Q: The target is a putative pterin-4-alpha-carbinolamine dehydratase: MKLSEENCRPIEKGERPLSGSEVQELSREVPGWAQRNAAIEREFSFKDFSEAMEFVNTVAGLAASEDHHPDISIMYNKVGLRLETHKIGGLSRNDFILAAKIDEMKAH

The starting design is an 89-residue minibinder: MKKYRVKAIAIVGDEKKLLLDGMVEMSKNGKLKIGNEEFDFDRFLSKAPLIIAKKYNAENIFLHAEFFDEDGRLFATIDAPFTLEELEQ

A model of the two together, with the target as the first chain:
């Protein structure tokens, strides 16, 4: 099953972040996302501010349905998304599931 | 519909002008609800800087906005420069 077909799950108390090797393996599924410290990030570019905001609104809807939310940085026509799991101070499978779903939105 | 706190300012020259500081509700369609009124979020943010730019006869304006979740954590920012010509188009 593709990552994008999975759903985020609630993070359990005491759960540890993914290991470096787990992150490396999952990152192959979302090659446009770069690892930055304890997070993965990707920047998207659009025609103008209005189109960037439409994308952000769609991402916000997805995040609400999965109950997992990226940090969003909007720089006029560019949208930076940063995914991490704050509860565990690192990356979880949820970060990669959401990244894969976001990638499929842009592809279509 | 989720509730967020939004702090939005316009920067005109060296001065910061408050546009919004309060609790808002956002729908999946990007509509912003303040009290009983619903706004197109992107048009609200772009329109307010235009009003300020005209009031102070400023050629350039910078929009900065910060969004905080229910736990008070900053989860989104907007940083967007506008020129008066761009806003008037």
């Amino acid at each position: 099953m593709k990552l994008s077909e999975e759903n985020c799950r609630p993070i359990e108390k005491g759960e540890r972040p993914l290991s470096g090797s787990e992150v490396q393996e999952l990152s192959r599924e979302v090659p446009g996302w770069a690892q930055r410290n304890a997070a993965i990030e990707r920047e998207f570019s659009f025609k103008d501010f209005s189109e960037a905001m439409e994308f952000v609104n769609t991402v916000a809807g997805l995040a609400a349905s999965e109950d997992h939310h990226p940090d969003i940085s909007i720089m006029y026509n560019k949208v930076g998304l940063r995914l991490e799991t704050h509860k565990i101070g690192g990356l979880s499978r949820n970060d990669f599931i959401l990244a894969a779903k976001i990638d499929e939105m842009k592809a279509h | 519909m989720k509730k967020y706190r939004v702090k939005a300012i316009a920067i005109v020259g060296d001065e910061k002008k408050l546009l919004l500081d309060g609790m808002v509700e956002m729908s999946k369609n990007g509509k912003l609800k303040i009290g009983n009124e619903e706004f197109d979020f992107d048009r609200f943010l772009s329109k307010a800087p235009l009003i300020i730019a005209k009031k102070y006869n400023a050629e350039n304006i910078f929009l900065h906005a910060e969004f905080f979740d229910e736990d008070g954590r900053l989860f989104a920012t907007i940083d967007a420069p506008f020129t008066l010509e761009e806003l008037e188009q």

How does it sit on the target?

A: All structures and changes in binding here come from computation, not measurement. A binder strand pairs with a target strand, with Phe75, Thr77 and Asp79 making backbone hydrogen bonds along target Ile72, Ile74 and Tyr76. Binder Ile78, Ala80 and Phe82 cover a hydrophobic patch formed by target Phe49, Met53, Ile74 and Tyr76. From a binder helix, Phe41 and Asp42 also rest on Met53. In the binder's loops, Arg73 engages target Asp71 and His86, while Lys2 hydrogen-bonds to target His69.

Q: What does the replacement Phe75Leu do in the binder's pairing strand?

A: It comes out behind in the prediction, so the start remains the incumbent, the best design so far. Leucine keeps the backbone bond to target Ile72, and the contacts leave the loss unexplained.

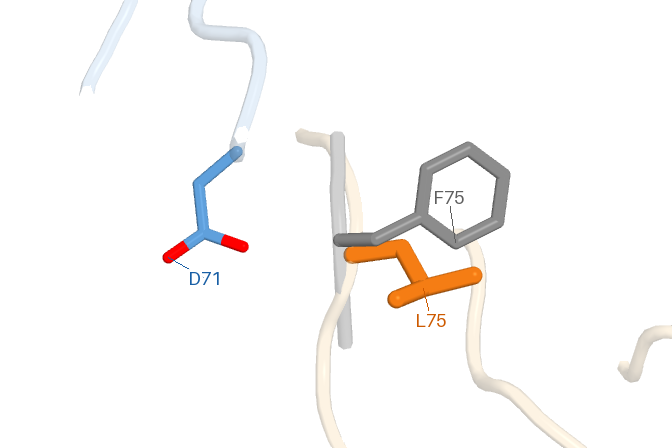
Phe75Leu beside target Asp71, with the old side chain gray, the new one orange and the target blue. Each close-up shows one of several predicted models, with close polar atoms joined by dashes; the description keeps to bonds found in a majority of the models.

Q: What about Arg73His, Thr77Trp and Ile78Trp together?

A: This candidate is predicted to bind far worse and cannot be placed reliably. Arg73 had a salt bridge to target Asp71, Thr77 paired with the target strand, and Ile78 lay against target Phe49, Met53 and Ile74. Lost charge or added bulk could be responsible.

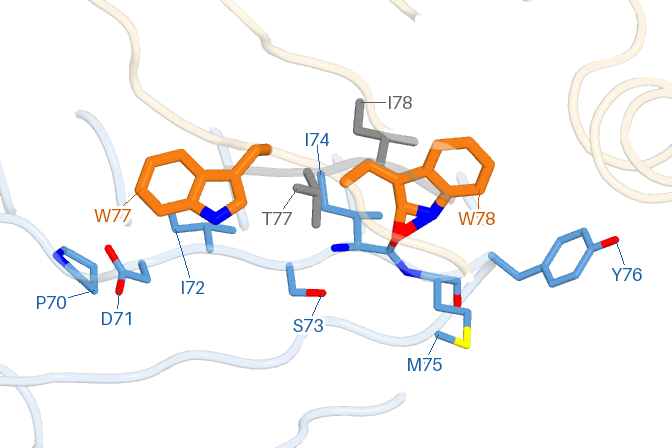
Thr77Trp and Ile78Trp along target residues Pro70 to Tyr76.

Q: And Phe82Leu, farther along the strand?

A: It comes out ahead in the prediction and becomes the incumbent. Phenylalanine touched target Tyr76, whereas leucine reaches Phe49 too, and binder Pro81 and Glu86 now settle against Tyr76. A smaller, branched hydrophobic side chain may fit these aromatic rings more closely.

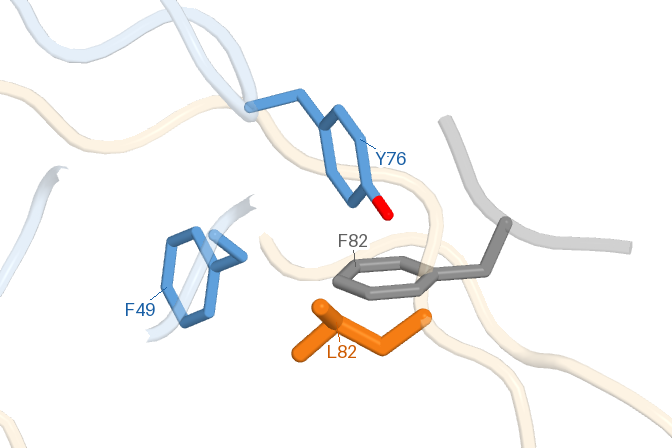
Phe82Leu with target Phe49 and Tyr76.

Q: How do Lys28Glu, Asp40Lys and Asp79Asn fare?

A: Predicted binding is about the same, and they are not kept. In the binder's loops, residue 28 still only grazes the target helix around Ala64, and residue 40 still leans on target Asn57. Asn79 retains the strand's backbone bonds. None of these contacts is a salt bridge, which may be why the charge changes are tolerated.

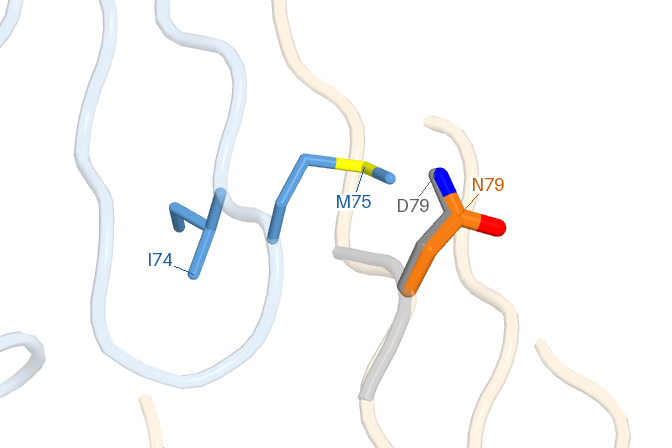
Asp79Asn beside target Ile74 and Met75.

Q: What happens with Ala80Trp, Pro81Val and Glu86Thr?

A: The candidate falls far behind in the prediction, with no dependable placement. All the original residues touched target Tyr76, and Ala80 also met Phe49. Tryptophan may be too large for alanine's space, though its effect is not isolated.

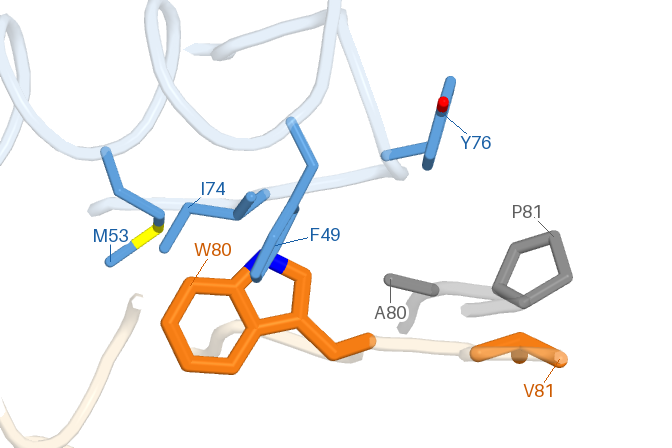
Ala80Trp and Pro81Val overlaid on the earlier pose, near target Phe49, Met53, Ile74 and Tyr76.

Q: And Arg73Ile alone?

A: Predicted binding is far worse, and the binder's position becomes uncertain. Arginine formed a salt bridge with target Asp71 and both hydrogen-bonded to and lay against His86. Isoleucine's side chain can make neither polar interaction, suggesting that they help anchor the binder.

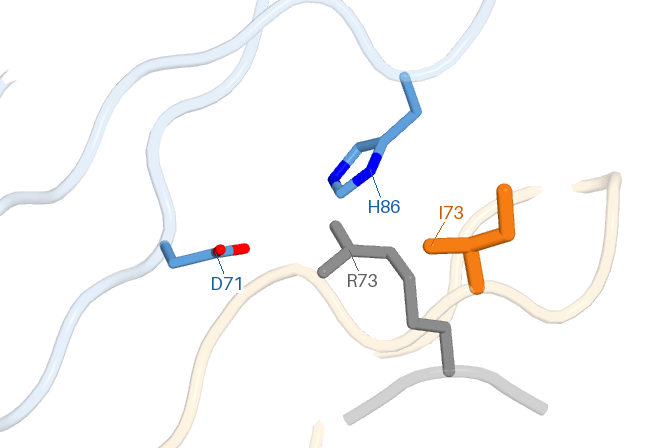
Arg73Ile with target Asp71 and His86.

Q: What does Asn29Thr do in its loop?

A: It draws level in the prediction, so the incumbent stays. Asparagine skimmed target Gly61 and Ala64, and threonine skims only Gly61, a small difference at the edge of the interface.

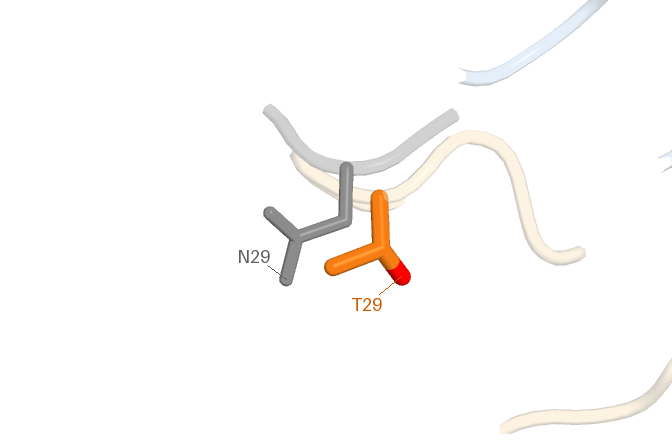
Asn29Thr, with no target residue near enough to draw.

Q: How about Lys2Gln?

A: Predicted binding hardly changes, and lysine stays. In the incumbent, this loop residue forms a salt bridge with target Asp67, while glutamine finds no lasting partner. That bridge appears dispensable.

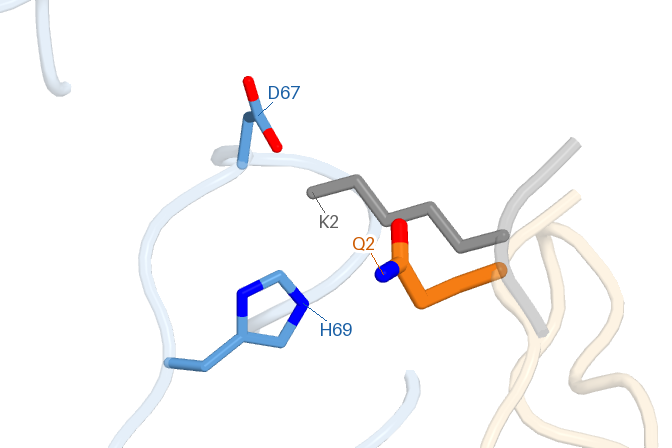
Lys2Gln near target Asp67 and His69.

Q: What about Phe41Asn, in the binder's first helix?

A: It ties with the incumbent in the prediction and is set aside. Phenylalanine rested on target Met53, with a backbone hydrogen bond to Asn57. Asparagine touches and hydrogen-bonds to Asn57, perhaps offsetting the lost hydrophobic contact.

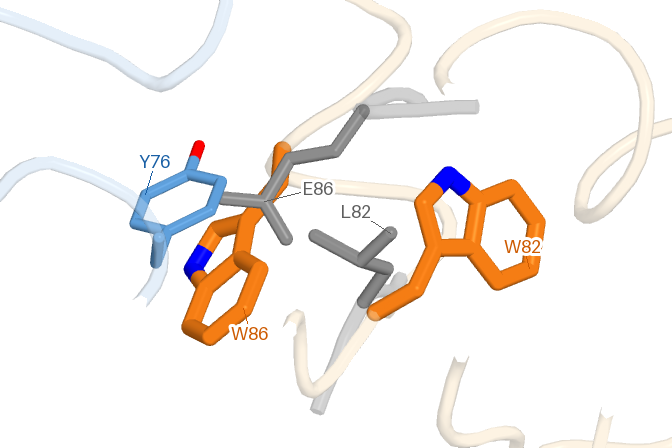
Glu86Trp and Leu82Trp.



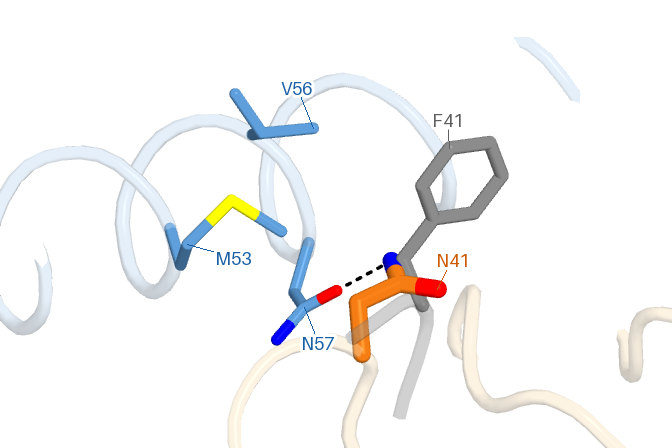
Phe41Asn with target Met53, Val56 and Asn57.

Q: Just before that candidate in the series comes Asp40Leu with Leu82Trp and Glu86Trp. How does it compare with the same incumbent?

A: It is predicted to bind far worse. Binder residue 40 leaves target Asn57, and residue 82 leaves Phe49 and Tyr76. Trp86 still touches Tyr76, but binder Ile78, Ala80 and Pro81 lose contacts with those rings. The added bulk may pry this region away.

Q: And Ala80Pro in the strand?

A: It comes out far behind in the prediction. Alanine nestled against target Phe49 and Tyr76, but proline only brushes Tyr76. The binder shifts, and Tyr76 loses its packing with binder Leu82 and its hydrogen bond with Glu86. Proline restricts the backbone and plausibly distorts the strand.

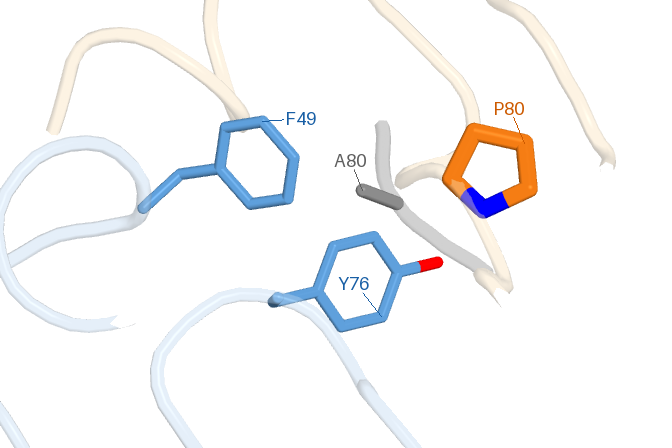
Ala80Pro beside target Phe49 and Tyr76.

Q: What comes of Phe75Met, Ala76Trp and Thr77Leu?

A: They are predicted to bind worse. The backbone pairing survives, Met75 reaches target His69, Trp76 meets Val56, Ala60 and Ile72, and Leu77 meets target Met75. However, binder Ile78 loses target Phe49. Extra contacts need not improve a fit, and no single replacement can be blamed.

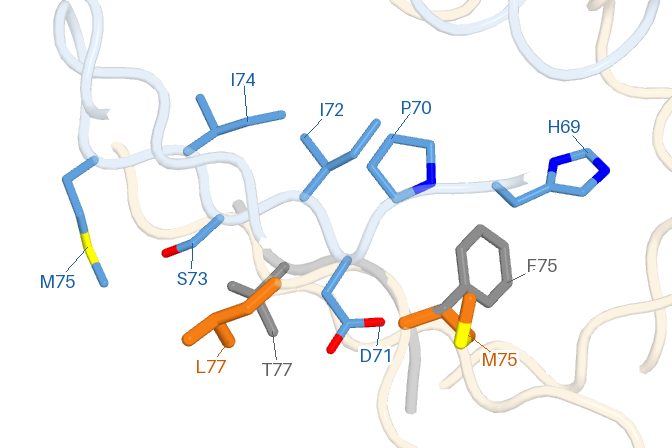
Thr77Leu and Phe75Met along target residues His69 to Met75.

Q: How does Leu82Tyr fare?

A: The prediction puts it far behind, without a trustworthy pose. Leucine fitted against target Phe49 and Tyr76. Since phenylalanine was accommodated here, tyrosine's hydroxyl may add length or polarity that the site cannot accept.

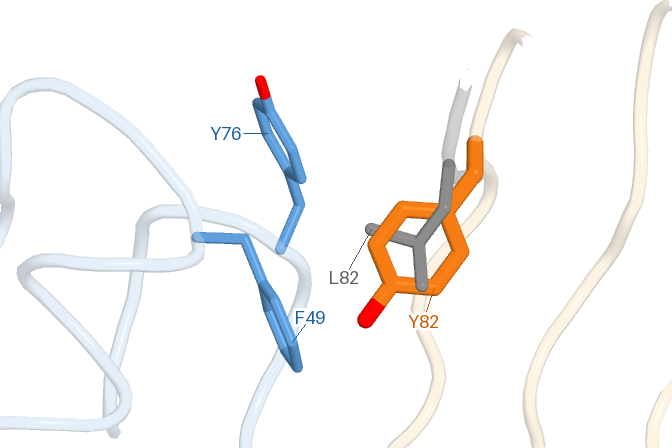
Leu82Tyr with target Phe49 and Tyr76.

Q: And Asp42Glu, in the helix?

A: Predicted binding is essentially unchanged, so it is not adopted. The longer side chain stays on target Met53 and moves its hydrogen bond from Asn57 to Ser50, while binder Phe41 gains target Val56. It looks like an even exchange.

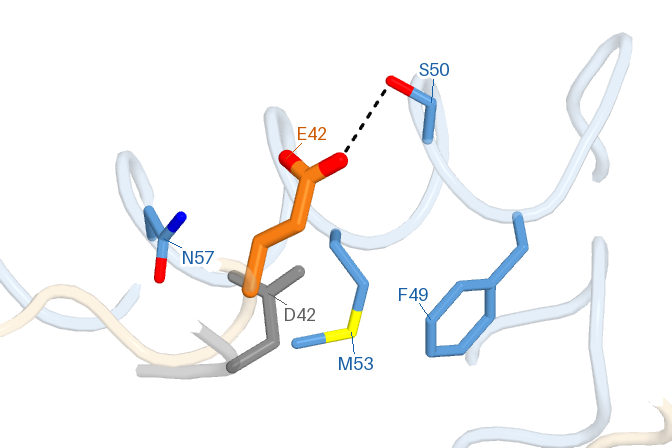
Asp42Glu near target Phe49, Ser50, Met53 and Asn57.

Q: What about Phe41Trp, Asp42Gly and Ile52Val?

A: This candidate is predicted to bind better and becomes the incumbent. Trp41 keeps phenylalanine's contacts and spreads over Val56, Asn57 and Ala60 of the target helix. Gly42 largely gives up aspartate's hold on Met53 and Asn57, and binder residue 52 has no steady target contact either way. The broad ring may help, with glycine making room, but their contributions are not separated.

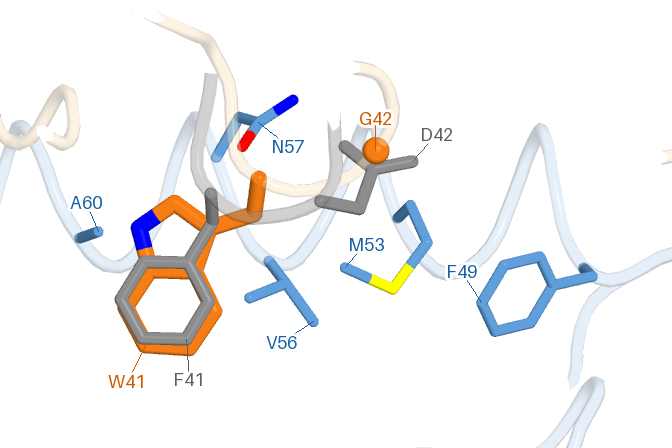
Phe41Trp and Asp42Gly with target Phe49, Met53, Val56, Asn57 and Ala60.

Q: And Asn29Asp?

A: It comes out ahead in the prediction and is kept. Asparagine grazed target Gly61, and aspartate also lightly touches Ala60 and Ala64. Meanwhile, binder Trp41 loses packing against target Met53 and Asn57, and Ile78 against Phe49. These contacts do not explain the gain.

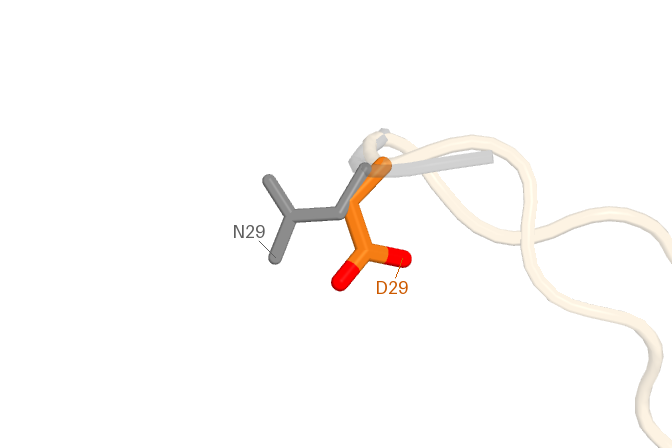
Asn29Asp, with no target residue near enough to draw.

Q: Which design is best overall?

A: The one carrying Asn29Asp, Phe41Trp, Asp42Gly, Ile52Val and Phe82Leu is predicted to bind far better than the start, with a confidently modelled interface. Its sequence is: MKKYRVKAIAIVGDEKKLLLDGMVEMSKDGKLKIGNEEFDWGRFLSKAPLIVAKKYNAENIFLHAEFFDEDGRLFATIDAPLTLEELEQ

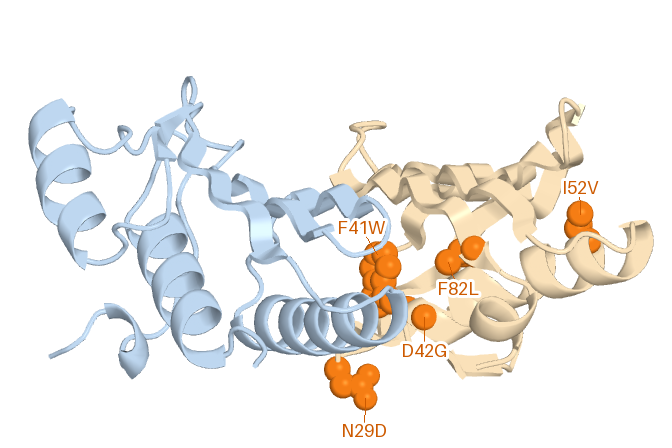
The final complex, with the target pale blue, the binder pale orange and changed side chains as orange spheres.

Q: What does this target want from a binder?

A: The predictions favor a strand that pairs through binder positions 75, 77 and 79, with Arg73 holding target Asp71 and His86. Against target Phe49 and Tyr76, they favor small Ala80 and compact, hydrophobic Leu82, with Pro81 and Glu86 also meeting Tyr76. They prefer phenylalanine to leucine at binder position 75, aspartate at 29, and Trp41 against the target helix, at least alongside Gly42 and Val52. They argue against removing Arg73, placing proline at 80 or tyrosine at 82, and combinations that load the pairing strand with tryptophan.